Mutating a minibinder against the ribonuclease P protein component

The target is the ribonuclease P protein component from unclassified Armatimonadota.

Target sequence: MLPSASRLKHKSGFAAVYAKGRSCATDLVVVYASRNRTSITRIGFSVSRKVGRAVERNRTKRVLREAMRRMLAELAGGYDLVVIARPPAANASFSDIRASLRTLLRRSGVLKGGRDS

Starting binder sequence: QLEALFEFFRDEIEKGGNDPEFLKLVKVVMKIFIRIQQPRREANGVKPSDIFDPFKDMTPDEKYEVLKSFIKKIFKNPEHAKELYEDFKELQ

The predicted pose of the binder on its target:
């Protein structure tokens, strides 16, 4: 479970990240990343309706949240992130989801010390 | 042209935002916006559905703010603005 300070408020925060942020995707997930004006990185989650019914979407969201929670210490501060699950994520292993997220976070410049591009 | 689009989108969202022709125009907005964000990076695999599906679950205020932000970005390039506005005119 993410700390309260690391949660992106879904109403106004998601719109800003979608509009201003950079984005990239794997087959499983999409990450939007935008700089914010604080030292804290905040994370919001969304799941495609094509994943399934509410139970499956909630399960998928919890998997994304846990994967990001385990990577919190590796994230640079000062980003607003929106993580979106695509339909294949519902049947993907936790390890594959985490690897996808790590790849996208590195591409977005959000990982500490990582300057792959 | 921009204010007319903003008024149309606000009015349609207030009516419920379920008209099929309106939703087609929303998809056009999202398609153009994604193209602007990553013109050489369509291979990054981000598709309009990645934003459109979550969009359906937004509140009316959220829907309007997202669309307003996207349309403003589209209108910074006259060719993109023309593309969007031509589709909008067909709905009149």
């Amino acid at each position: 479970m993410l700390p309260s300070a690391s949660r992106l408020k879904h109403k106004s925060g998601f719109a800003a990240v979608y509009a201003k942020g950079r984005s990239c995707a794997t087959d499983l997930v999409v990450v939007y990343a935008s700089r914010n004006r604080t030292s804290i990185t905040r994370i919001g989650f969304s799941v495609s309706r094509k994943v399934g019914r509410a139970v499956e979407r909630n399960r998928t969201k919890r998997v994304l949240r846990e994967a990001m929670r385990r990577m919190l210490a590796e994230l640079a501060g000062g980003y607003d992130l929106v993580v979106i699950a695509r339909p294949p994520a519902a049947n993907a292993s936790f390890s594959d989801i985490r690897a996808s997220l790590r790849t996208l976070l590195r591409r977005s410049g959000v990982l500490k010390g990582g300057r792959d591009s | 042209q921009l204010e007319a689009l903003f008024e149309f989108f606000r009015d349609e969202i207030e009516k419920g935002g379920n008209d099929p022709e309106f939703l087609k125009l929303v998809k056009v907005v999202m398609k153009i916006f994604i193209r602007i964000q990553q013109p050489r990076r369509e291979a990054n695999g981000v598709k309009p559905s990645d934003i459109f599906d979550p969009f359906k679950d937004m509140t009316p205020d959220e829907k309007y703010e997202v669309l307003k932000s996207f349309i403003k970005k589209i209108f910074k390039n006259p060719e993109h603005a023309k593309e969007l506005y031509e589709d909008f005119k067909e709905l009149q």

Every structure and binding effect described here is a computational prediction, not a measurement.

The first variant carries F33L+D53Y, in the binder's second and third helices. The starting design cannot be placed reliably on the target, so neither old residue has defined contacts. The variant ranks higher and becomes the reference, the design on which further mutations are built and judged. L33 grazes target Y18 and A19, while Y53 lies against target K50. Either mutation could be responsible.

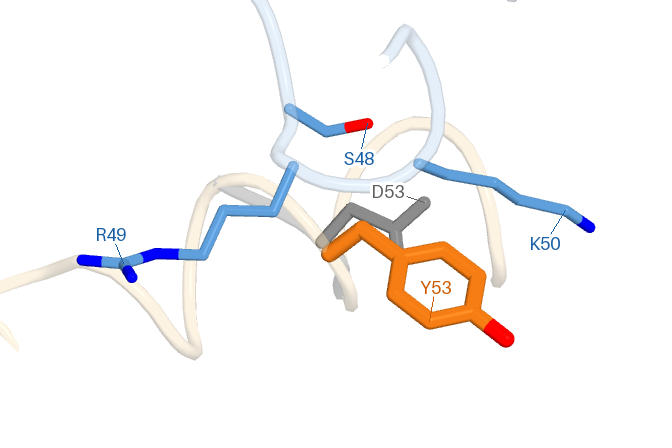
D53Y near target S48, R49 and K50, with the old side chain gray, the new one orange and target residues blue. Each close-up shows one of several predicted models, with close polar atoms joined by dashes; the discussion ignores those that don't recur across predictions.

V46P alters a loop residue that touches target S23. The modelled interface improves, and the mutation is kept. P46 extends the contact to target C24 and A25, and binder Q38 gains a hydrogen bond to the backbone of target S23. Proline restricts backbone motion, so it may hold the loop in a shape that fits this stretch.

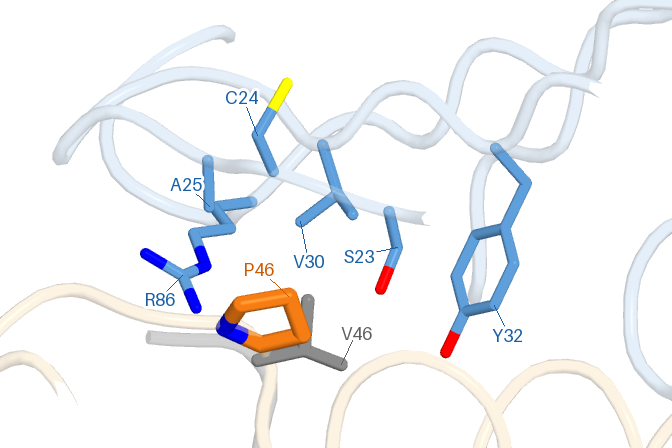
V46P with target S23, C24, A25 and R86.

Y53D replaces the tyrosine resting on target K50 with the original aspartate. This variant ranks far lower and has no dependable binding position. At this stage, the interface seems to rely on the tyrosine's packing.

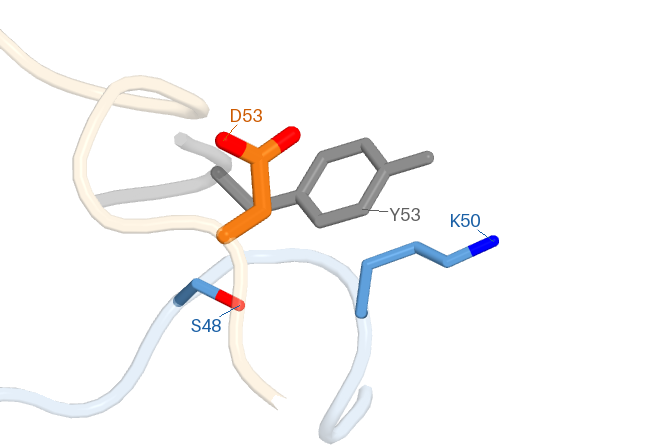
Y53D laid onto the reference pose, beside target S48 and K50.

Next comes D50S+V66L. In helix 3, D50 touches target V30 and forms a salt bridge with target R86; in helix 4, V66 meets target A15. The pair is predicted to be very harmful, leaving the binder's placement uncertain. Serine cannot supply the charge, and leucine may crowd a snug contact, but the two effects cannot be separated.

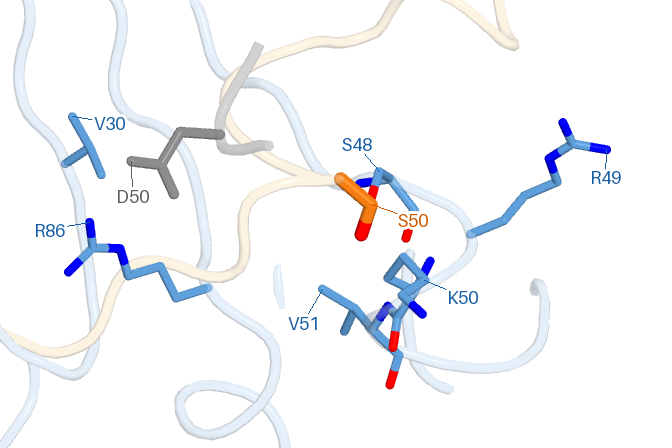
D50S laid onto the reference pose, near target V30 and R86.

I51V shortens a helix 3 side chain that nestles against target Y18 and Y32. The modelled interface deteriorates sharply. Valine keeps Y18 but loses Y32, and binder Q37 and Q38 lose their hydrogen bonds to the target backbone. Isoleucine's extra carbon probably helps fill the space by the aromatic rings.

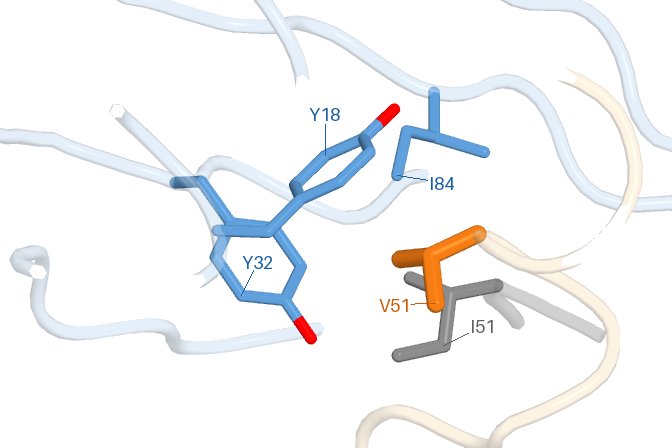
I51V with target Y18, Y32 and I84.

P54D changes a helix 3 proline that contacts target S48. The result is expected to be a stronger binder and becomes the reference. D54 rests against target Y18 and hydrogen-bonds to both it and target S46, while binder M58 gains contact with target A15. A carboxylate is a good acceptor for these hydroxyl groups, and removing proline may also relax the helix.

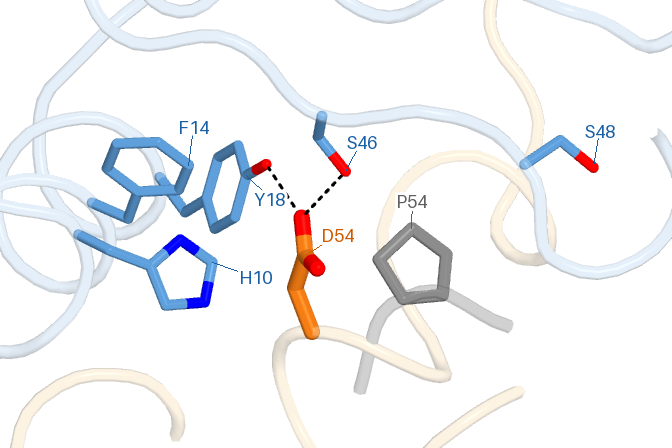
P54D among target F14, Y18, S46 and S48.

K56E reverses the charge of a helix 3 residue with no lasting target contact. It is predicted to impair binding. E56 and binder D57 both form salt bridges with target R49, but binder M58 leaves target A15 and Y18, and binder N44 leaves target T26. The new charge pairing apparently fails to repay the lost packing.

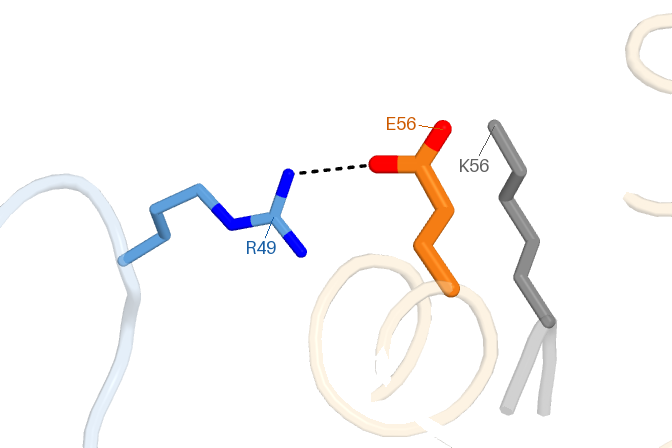
K56E beside target R49.

D54S replaces the aspartate bonded to target Y18 and S46. The variant ranks lower. Serine only brushes those residues, probably because it is too short to maintain the hydrogen bonds.

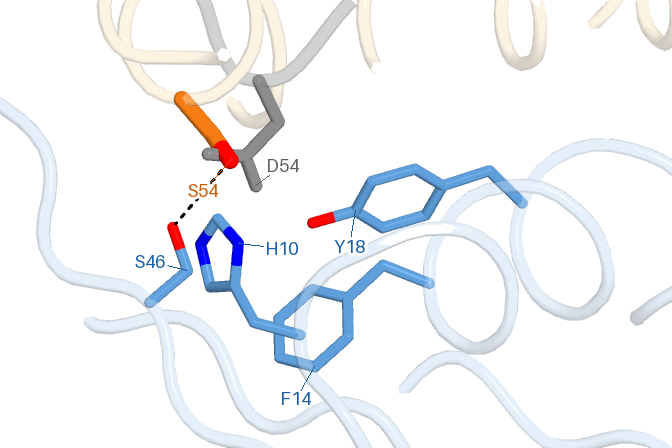
D54S near target Y18 and S46.

P46G removes the loop proline lying along target S23, C24 and A25. The design is expected to be a much weaker binder, and no reliable pose emerges. Glycine offers no side chain for packing and frees the backbone, and both losses could matter.

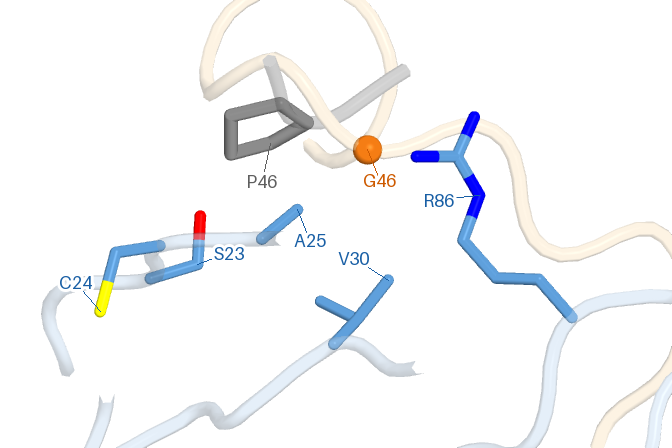
P46G with target S23, C24 and A25.

Q38M+N44E+Y53W+D54L spans the loop and helix 3. In the reference, Q38 bonds to the backbone of target S23, and N44 touches target T26 and D27 while its backbone bonds to target R86. Y53 leans on target R49, and D54 bonds to target Y18 and S46. The combination ranks far lower. M38 makes no lasting contact, E44 keeps only the backbone bond, W53 moves to target S48, and L54 touches target S46 and I84. Losing the side-chain hydrogen bonds is a plausible cause, though no single mutation can be blamed.

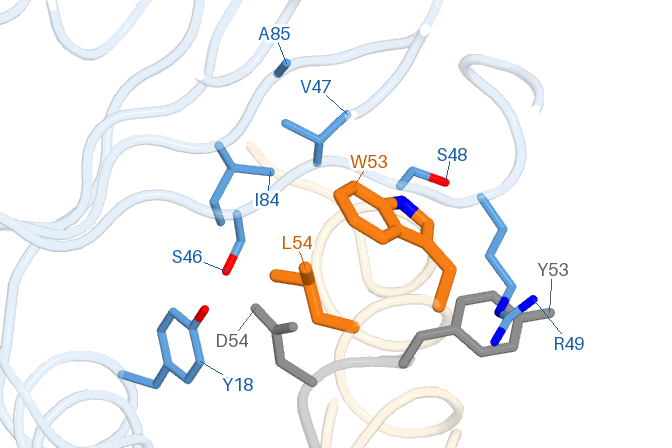
D54L and Y53W near target Y18, S46, S48, R49 and I84.

Q37M changes a helix 2 residue that lies against target R22. The mutation is predicted to be harmful. Methionine contacts target K20 instead, and binder K73 loses its hydrogen bond to the backbone of target A19. A polar side chain may suit this charged patch better.

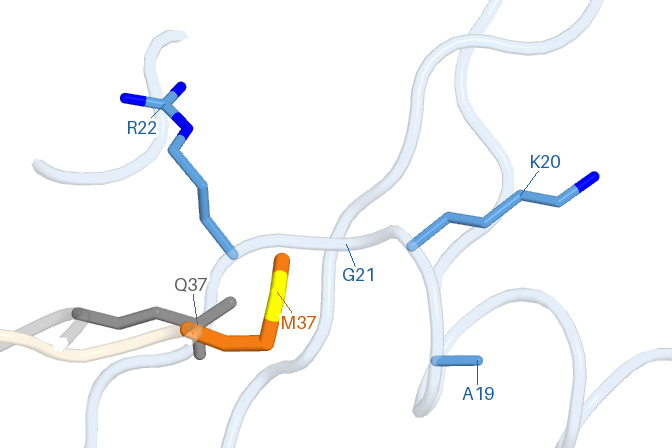
Q37M beside target A19, K20 and R22.

N44Y+P46M enlarges two loop residues, N44 by target T26, D27 and R86, and P46 along target S23 to A25. The modelled interface deteriorates greatly. The binder shifts: Y44 adds contact with target A25, but M46 moves to target V30, and binder Q38 loses its bond to target S23. Added bulk or the missing proline could be the cause.

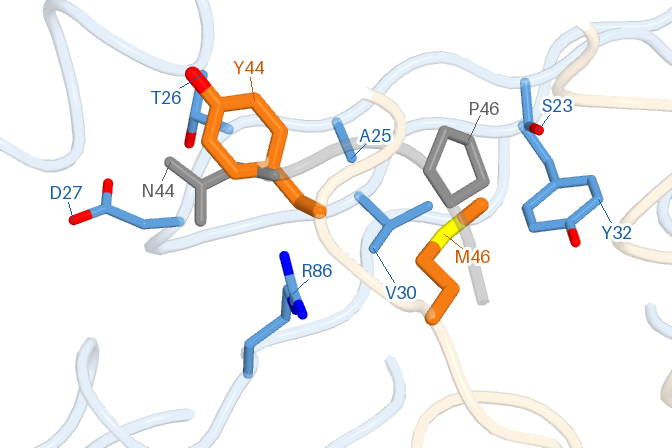
N44Y and P46M with target S23, A25, T26, D27 and V30.

D54Q puts a longer, neutral side chain in place of the aspartate bonded to target Y18 and S46. A weaker binder is expected. Glutamine keeps the bond to Y18 but not S46, and binder M58 loses its contacts with target A15 and Y18. Together with the serine result, this suggests that aspartate's particular length and charge suit the site.

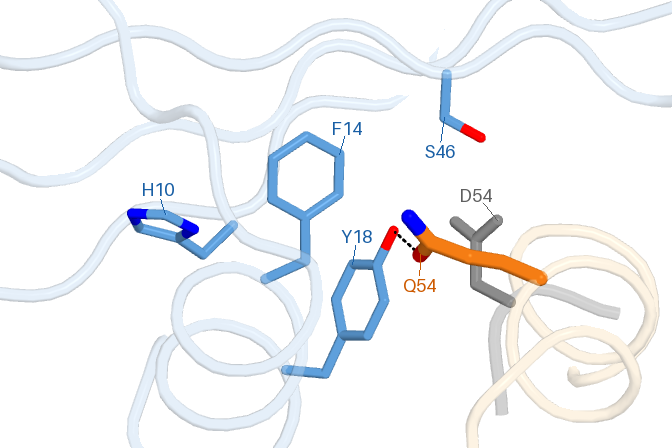
D54Q near target Y18 and S46.

Another variant combines Y53D+M58F+E62Q+L91V. Beforehand, Y53 touches target R49, and M58, in the loop after helix 3, touches target A15 and Y18. E62 in helix 4 contacts target K11, S12 and A15, bonding to the S12 backbone, while L91 in helix 5 has no lasting target contact. The set is predicted to improve binding and becomes the reference.

F58 now spreads across target K11, F14, A15 and Y18. Q62 keeps K11 and A15, D53 stays against R49, and V91 remains off the interface. Binder D57 gains a salt bridge with target R49. The broader aromatic contact is an appealing explanation, but no variant isolates it. Y53D, so costly earlier, is tolerated in this company, perhaps because D54 and F58 now anchor the region.

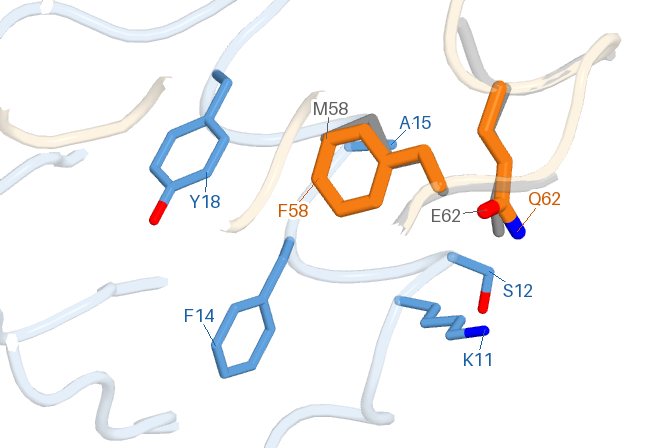
M58F and E62Q among target K11, S12, F14, A15 and Y18.

E42G+E65D alters E42, a loop residue salt-bridged to target R107, and E65, which skims target A15, A16 and A19 from helix 4. The variant ranks lower. Neither replacement holds a target contact. The lost salt bridge is the likelier cause, although the mutations are only tested together.

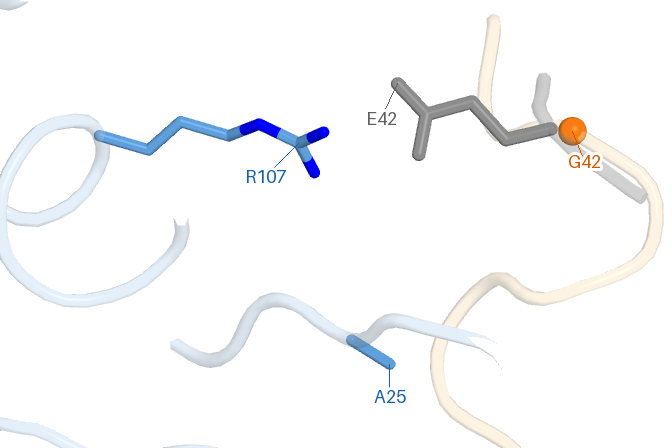
E42G near target A25 and R107.

I51V is tried on this newer reference, where isoleucine still touches target Y18 and Y32. It is predicted to impair binding, though less severely than before. Valine retains both partners this time, so the contacts alone do not explain the loss; a looser fit is possible.

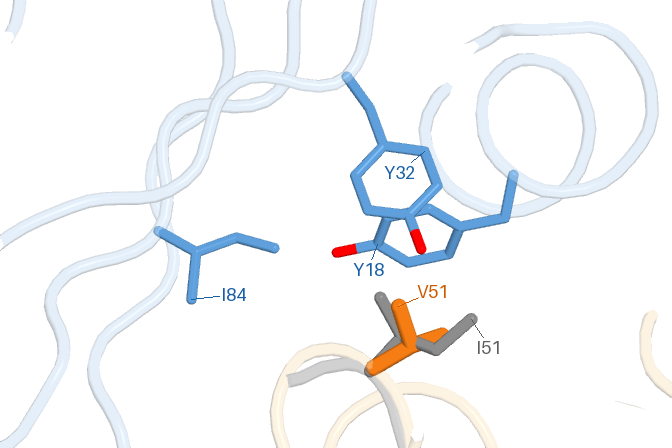
I51V in the newer reference, with target Y18, Y32 and I84.

The best design overall is the Y53D+M58F+E62Q+L91V variant. It ranks far higher than the start, has a confidently modelled interface, and differs from the starting sequence by F33L+V46P+P54D+M58F+E62Q+L91V.

Final binder sequence: QLEALFEFFRDEIEKGGNDPEFLKLVKVVMKILIRIQQPRREANGPKPSDIFDDFKDFTPDQKYEVLKSFIKKIFKNPEHAKELYEDFKEVQ

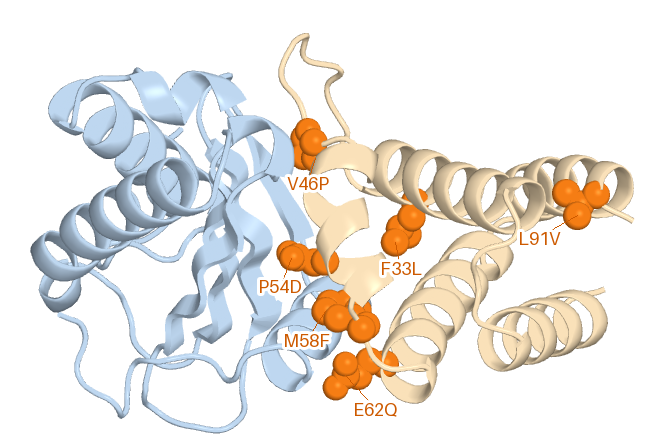
The final complex, with the target pale blue, the binder pale orange and side chains that differ from the start as orange spheres.

Against this target, the predictions favor nonpolar cover for the helix bearing F14, A15, Y18 and A19. Binder I51 meets target Y18 and Y32, where isoleucine is preferred to valine, and F58, V66 and F70 supply further packing. Binder S69 and K73 bond to the backbone of target A19. Along target S23 to D27, the predictions favor proline at binder position 46, flanked in the model by polar Q38 and N44.

The favored design also places acids precisely: D54 between the hydroxyls of target Y18 and S46, D50 at target R86, E42 at target R107 and D57 at target R49. Support is most direct for D54, as D50 and E42 are only changed alongside other residues, and the choice at binder position 53 depends on context. The predictions argue against replacing P46 or D54, shortening I51, putting methionine at binder position 37, and adding a salt bridge at the expense of existing packing.